Fitting a nanobody to a PqqD family protein

This site poses a problem of mixed chemistry. Strands and helices bring aromatic and aliphatic side chains together with acidic and basic ones, so a binder has to cover greasy surface while keeping nearby charges paired or solvated. The target is a PqqD family protein from an Alphaproteobacteria bacterium, and the binder is a nanobody. All structures and effects on binding here are computed predictions, plausible perhaps but never measured.

Target sequence: MALLRRNPDMTVTTLEDGTFVVDPSTQAIFYLDTLAGGVWTALAEPMSAADLEALLLDAFPDRPRDTIIADLTALLRSMTERGLLLTSSD

Starting nanobody: QVQLQESGGGLVQAGGSLRLSCTVSGRTDSIYTVGWFRQAAGKGREFVAAMILRDGSAYHTDSVKGRFTISKDSAKNTMYLQMNSLKPEDTAVYYCAHSDGGMIATSAEEFGNWGQGTQVTVSS

Backbone model:
């Protein structure tokens, strides 16, 4: 089972208008919205995508389940493709 | 292939308003980000605002917060930048740009497809 984790090379910067993740090797800057911030916080320890999904469904009970699943799927793909998250085999 | 076309630029007096449009073609889903950047004469491209189309999550740079609003139409093929309380320092060529995925990038390097730009000129 693959685990997701934060890329330790990423820098988190908090500014007046929000929290950002910066890749110092490319200078890419990403704004953390509510869902992305939740994912980043949850991954203080490695988690599977399934466990992360379950956690976020519980954390956002006022949002439609199908919406959270779709948005999370897109977000995790984007974060992994851009190197903010890493995957590892158990 | 993703293509973007801006429209709605023009000449406006300070304090006035304009609405820019960005039409995106070549995507069959809504899992992408559209951003607005601007380039004043002799300067680099500056991030203005961006939105993830699927959920409408948006970020606006500080200098335009409260004055500019990024939005999308119900047809989901057009994005808007509503610009209110315009100042002469907002004068620039405005570009819309496309970035793949469900995350808000704010760096021009993360946007792979760009429109041709539309001139906004704000007179005092």
């Amino acid at each position: 089972m693959a685990l997701l984790r934060r890329n330790p090379d990423m820098t988190v910067t908090t500014l007046e208008d929000g929290t950002f993740v910066v890749d110092p090797s490319t200078q890419a800057i990403f704004y953390l919205d509510t869902l992305a911030g939740g994912v980043w916080t949850a991954l203080a320890e490695p988690m599977s995508a399934a466990d992360l999904e379950a956690l976020l469904l519980d954390a956002f009970p006022d949002r439609p389940r199908d919406t959270i699943i779709a948005d999370l799927t897109a977000l995790l793909r984007s974060m992994t493709e851009r190197g903010l998250l890493l995957t590892s085999s158990d | 292939q993703v293509q973007l076309q801006e429209s709605g630029g023009g000449l406006v007096q300070a304090g006035g308003s304009l609405r820019l449009s960005c039409t995106v073609s070549g995507r069959t889903d809504s899992i992408y980000t559209v951003g607005w950047f601007r380039q004043a004469a002799g300067k680099g491209r500056e991030f203005v605002a961006a939105m993830i189309l699927r959920d409408g999550s948006a970020y606006h740079t500080d200098s335009v917060k409260g004055r500019f609003t990024i939005s999308k139409d119900s047809a989901k093929n057009t994005m808007y930048l509503q610009m209110n309380s315009l100042k002469p320092e907002d004068t620039a060529v405005y570009y819309c740009a496309h970035s793949d995925g469900g995350m808000i990038a704010t760096s021009a390097e993360e946007f792979g497809n760009w429109g041709q730009g539309t001139q906004v000129t704000v007179s005092s």

Residues are numbered sequentially along each chain, without an antibody numbering scheme. At the start, the binder's CDR3 loop pairs its backbone with target I29 and Y31 and sets M103 between a strand and a helix, while CDR2 lies near target D33 and D71. Every replacement is in the binder, and each mutant is made from and compared with the working design, the best so far.

The first mutant, I52L with G102P, is predicted to bind worse. I52 in CDR2 only grazes target D33, and G102 in CDR3 skims target A74, L75 and S78. The mutant has no reliable docking position. Proline may restrict a backbone that needs glycine's freedom, though either replacement could be responsible.

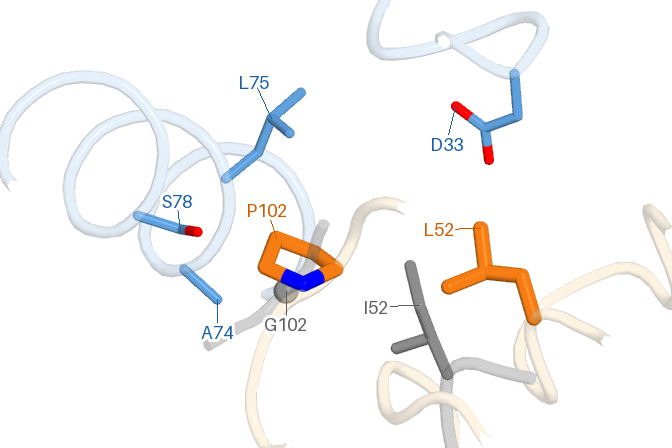
G102P and I52L near target D33, A74, L75 and S78, with old side chains gray, new ones orange and target residues blue. Only one of the repeated predictions is pictured each time, with dashes for its possible hydrogen bonds; the text goes by what most predictions agree on, which may be fewer bonds.

For I52L with E110N, the predicted effect is negative. E110 in CDR3 rests against target A28 and F30 and forms a salt bridge with target R82, which neutral asparagine cannot do. Placement again becomes uncertain, and with I52L present the lost charge is only one suspect.

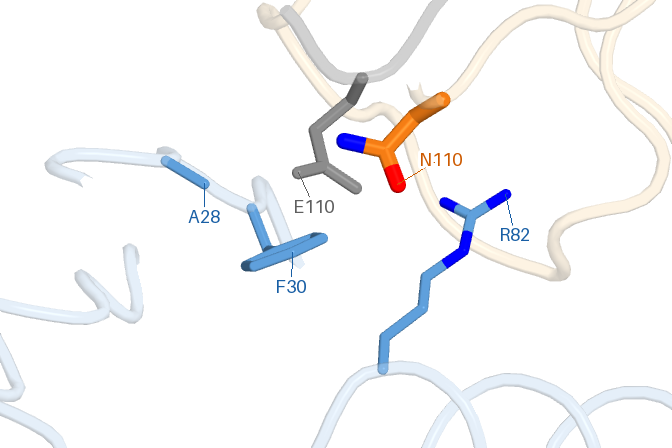
E110N beside target A28, F30 and R82.

Y59L with E110I is expected to reduce affinity. In CDR2, L59 keeps the tyrosine's contacts with target F20 and Y31 but loses its hydrogen bond to target D17. I110 lies against target A28, F30 and R82 without a salt bridge. Nonpolar contact apparently does not make up for these polar partnerships.

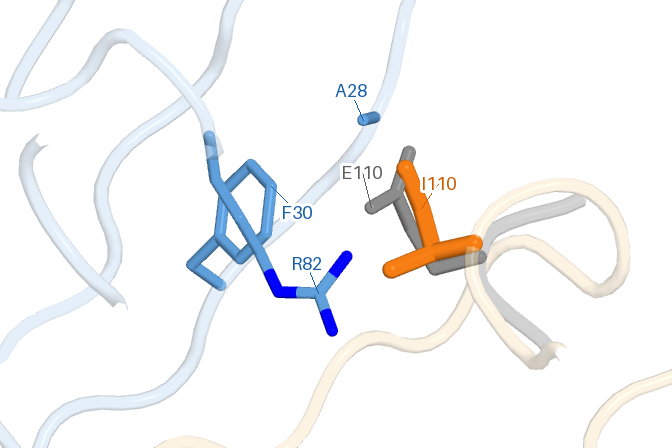
E110I with target A28, F30 and R82.

The mutant I31V, S57A, S107N is predicted to bind worse. Shortening binder residue 31 in CDR1 gives up contact with target A74, and A57 loses serine's hydrogen bond to target D33. In CDR3, N107 touches target A28 but drops a hydrogen bond to the target's I29 backbone. These small losses may add up.

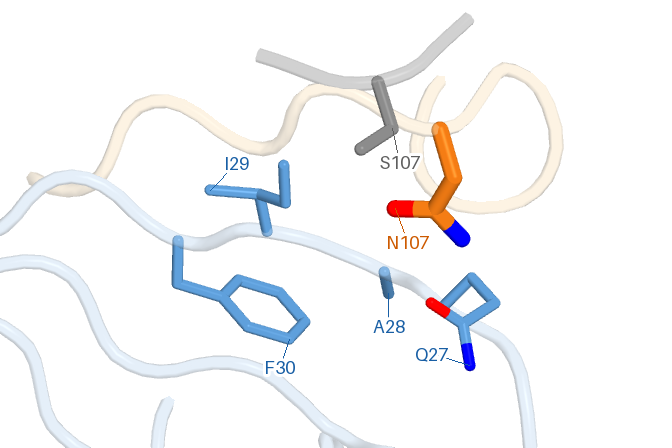
S107N near target Q27, A28, I29 and F30.

Combining D55Y, M103W and A105I has a negative predicted effect. Y55 removes an acid close to target D33 and D71 and hydrogen-bonds to the latter. W103 extends methionine's contacts to target L32, L75 and R82, while I105 stays on target F30. However, binder T106 and S107 lose hydrogen bonds to the target's I29 backbone, so the added bulk may push CDR3 off the strand.

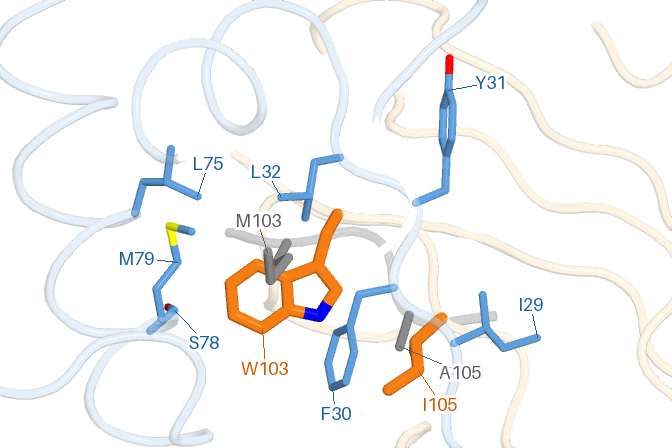
M103W and A105I among target I29, F30, Y31, L32, L75, S78 and M79.

D55S, M103F and S107L together are predicted to bind better. S55 turns a likely repulsion from target D33 into a hydrogen bond. F103 keeps methionine's contacts with target F30, S78, M79 and L84 and adds L32 and R82, as a flat ring might in a largely hydrophobic pocket. L107 trades serine's hydrogen bond for contact with target A28. The contributions cannot be separated, and all three enter the working design.

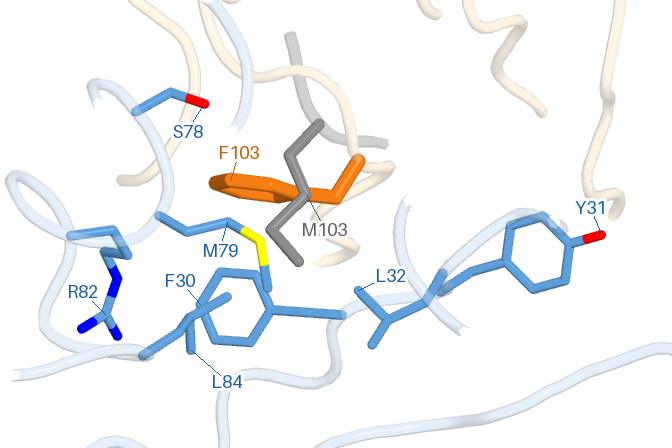
M103F surrounded by target F30, Y31, L32, S78, M79, R82 and L84.

I31L with E110D is expected to leave affinity about unchanged. Neither side chain at binder position 31 holds a lasting contact here. The shorter D110 lets go of target F30 but keeps the salt bridge to target R82, suggesting that charge matters more than length. The working design stays as it is.

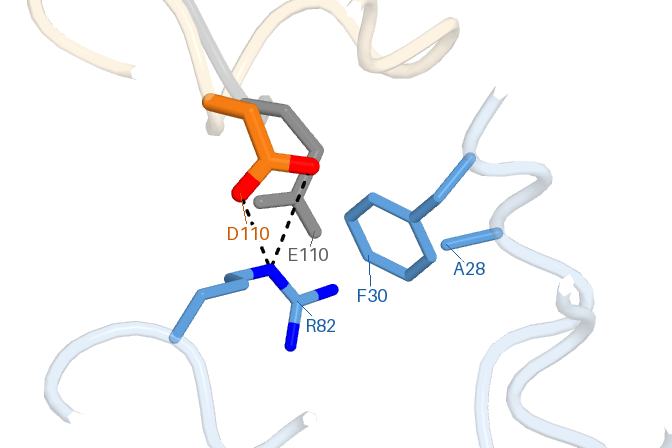
E110D near target A28, F30 and R82.

With F103L and A105Y, the predicted effect is strongly negative. Leucine removes the ring from the pocket, and tyrosine puts a large one where alanine sat against target F30. The mutant cannot be placed with confidence, which could reflect an underfilled pocket, crowding at the strand, or both.

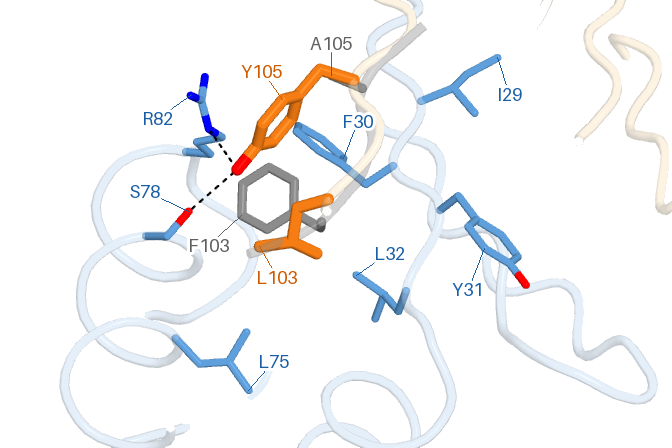
F103L and A105Y with target I29, F30, Y31, L32, L75, S78 and R82.

I52L with E110R is predicted to bind much worse. I52 now lies against target D33, and arginine at 110 would face target R82 with a like charge. No dependable complex emerges. Repulsion is a reasonable explanation, but every mutant carrying I52L has lost its placement.

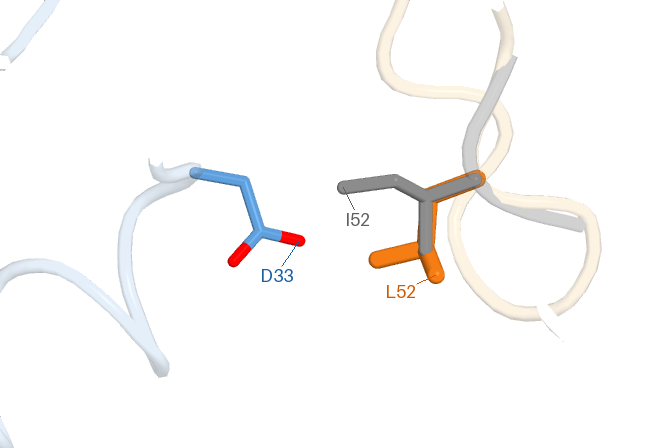
I52L beside target D33, with the mutant laid onto the earlier design's pose.

The combination I52W, S57G and G101N is expected to reduce affinity sharply. I52 and S57 both touch target D33, while G101 in CDR3 just brushes target S78. Tryptophan may crowd CDR2 and glycine loosen it, but the mutant's position is too uncertain to tell.

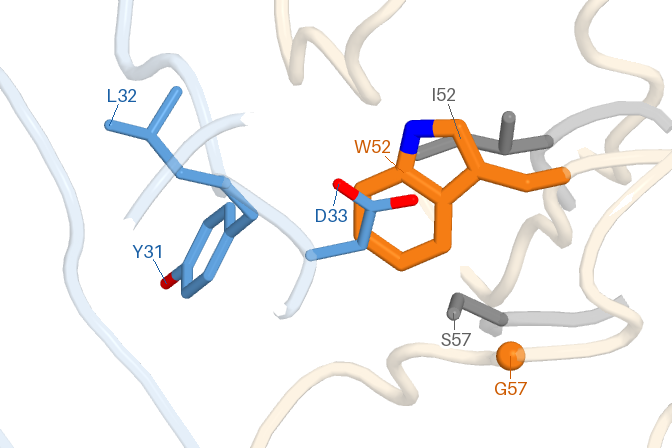
I52W and S57G near target Y31, L32 and D33.

Y59T, D100H and F103V have a strongly negative predicted effect. T59 loses target F20, and V103 retains target F30, L32 and M79 while losing S78, R82 and L84. H100 in CDR3 gains contact with target S78 and hydrogen bonds to target E81 and R82, yet these seem not to compensate for the two missing aromatic rings.

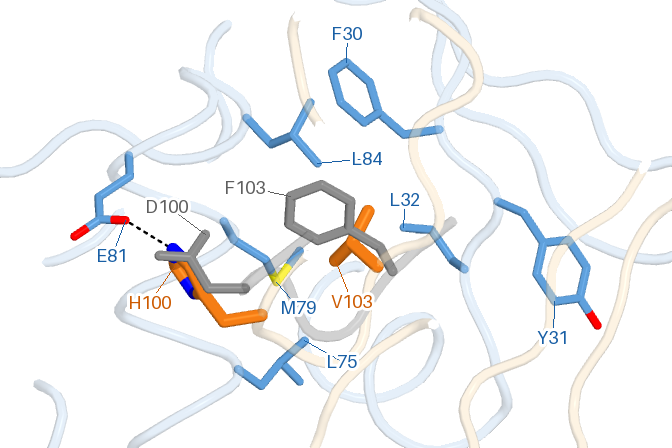
F103V and D100H with target F30, Y31, L32, L75, M79, E81 and L84.

The mutant S57T, I104V, E110Y is predicted to bind far worse. Threonine adds a branch beside target D33, valine trims the residue that pairs with and leans on target Y31, and tyrosine removes the charge facing target R82. With no trustworthy placement, the cause remains open.

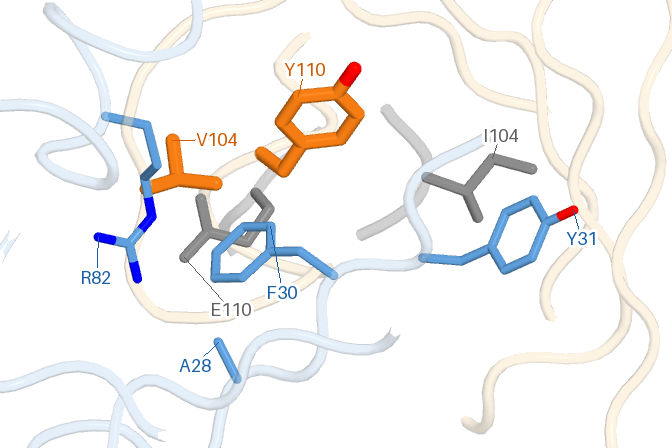
I104V and E110Y near target A28, F30, Y31 and R82, with the mutant laid onto the earlier design's pose.

Y32K with R54V is expected to reduce affinity greatly. Binder residue 32 in CDR1 has no persistent contact before or after. R54 in CDR2 forms a salt bridge with target D71, whereas valine reaches nothing. That loss is the visible explanation, although lysine could also disturb CDR1.

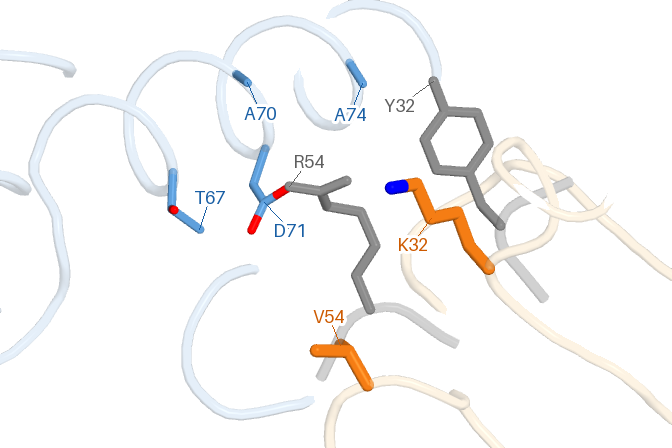
R54V and Y32K facing target T67, A70, D71 and A74.

For A105S with E110D, the predicted effect is positive. S105 stays against target F30, and D110 keeps the salt bridge to target R82 while releasing F30. Since E110D made little difference alongside I31L, serine may be the helpful change, but the contacts do not show why. Both join the working design.

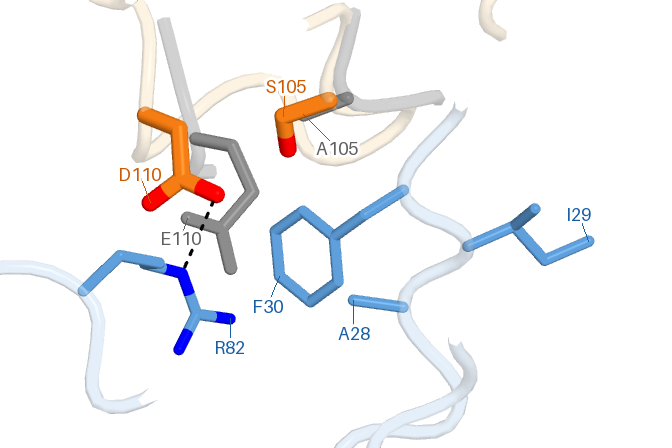
E110D and A105S with target A28, I29, F30 and R82.

I31L with R54S is predicted to bind worse. Binder L31 gains contact with target D71 and A74, but S54 scarcely reaches D71 and cannot form arginine's salt bridge. The bridge from binder D110 to target R82 also disappears. As with valine, removing this positive charge appears costly.

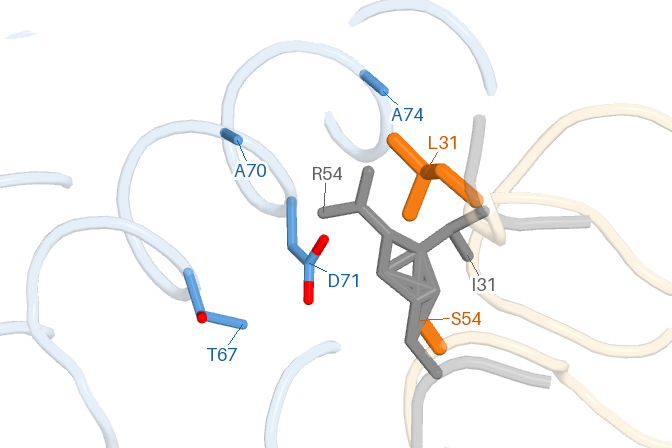
R54S and I31L facing target T67, A70, D71 and A74.

L107P with D110E has a large negative predicted effect. Leucine had covered target A28 and aspartate had paired with target R82, and the mutant finds no secure position. Glutamate served in earlier designs, so suspicion falls on proline, which could distort the backbone next to the strand pairing.

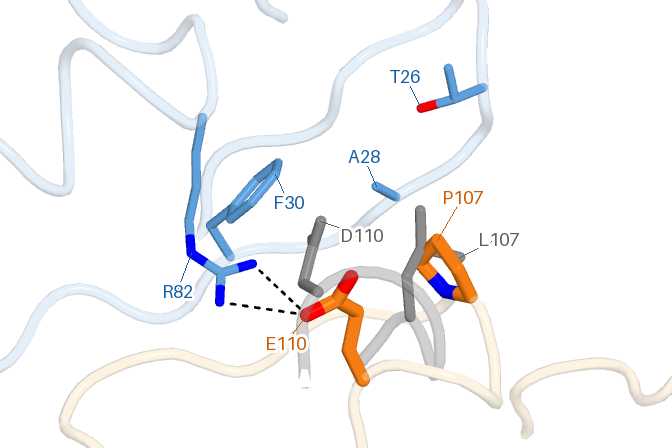
D110E and L107P near target T26, A28, F30 and R82.

I31L with G101L is expected to enhance affinity. L101 rests against target S78 on the helix, which glycine hardly reached, while binder L31 makes no sustained contact. The new coverage of the helix is the likelier source of the gain. Both replacements are carried into the working design.

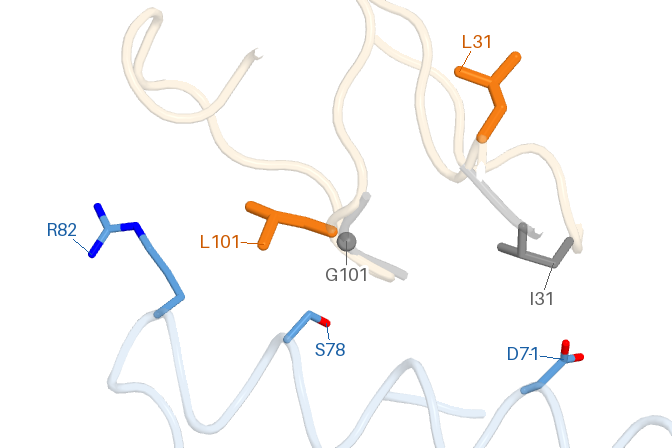
G101L and I31L with target D71, S78 and R82.

L101G, F103M and D110E, all returns to starting residues, are together predicted to bind much worse. G101 withdraws from target S78 and M103 loses target R82, although E110 keeps its salt bridge and regains target F30. Binder R54 also switches its bridge from target D33 to D71. Thinner packing against the helix plausibly explains the decline.

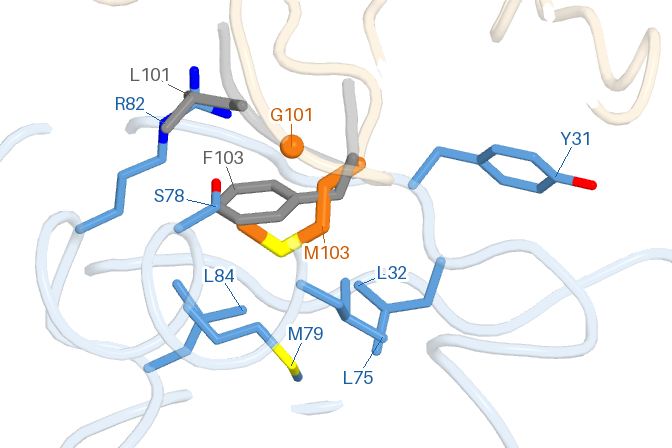
F103M and L101G among target Y31, L32, L75, S78, M79, R82 and L84.

For L101S, G102Y and F103M, the predicted effect is strongly negative. S101 only skims target S78 and R82. Y102 keeps glycine's backbone hydrogen bond to target S78 and adds contacts with target D71, A74 and L75, while M103 touches the same residues as phenylalanine. Binder R54 again leaves target D33 for D71. The contacts explain this poorly, and a long list of neighbors need not mean a good fit.

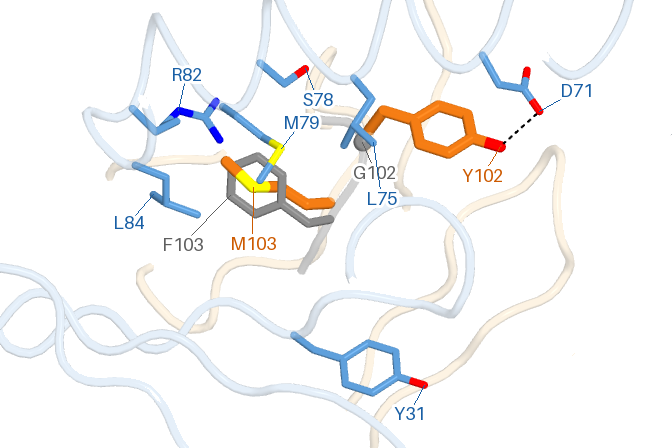
F103M and G102Y with target Y31, D71, L75, S78, M79, R82 and L84.

The best design overall carries I31L, D55S, G101L, M103F, A105S, S107L and E110D. It is predicted to bind far better than the start, with a confidently modelled interface.

Final nanobody: QVQLQESGGGLVQAGGSLRLSCTVSGRTDSLYTVGWFRQAAGKGREFVAAMILRSGSAYHTDSVKGRFTISKDSAKNTMYLQMNSLKPEDTAVYYCAHSDLGFISTLAEDFGNWGQGTQVTVSS

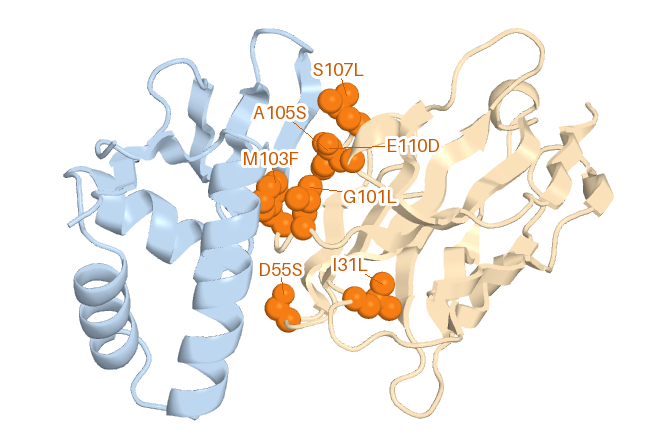
The whole final complex, with the target pale blue, the binder pale orange and side chains that differ from the start as orange spheres.

The predictions favor a binder whose CDR3 pairs with the target strand through I104 and T106 and places phenylalanine at 103, in the pocket lined by target F30, L32, S78, M79, R82 and L84. Around that core they favor leucine at 101 against target S78, glycine at 102, a small residue at 105 against target F30, leucine at 107 over target A28, and an acid at 110 facing target R82. In CDR2 they favor isoleucine at 52, arginine at 54 near target D33 and D71, a neutral hydrogen-bonding serine at 55, and tyrosine at 59 against target F20 and Y31.

They disfavor removing the charge at 54 or 110, putting proline at 102 or 107, adding bulk at 105, and replacing the phenylalanine at 103 with smaller side chains. Tryptophan at 103 also appears only in a mutant predicted to bind worse. Because the replacements always come in groups, each of these preferences is an inference.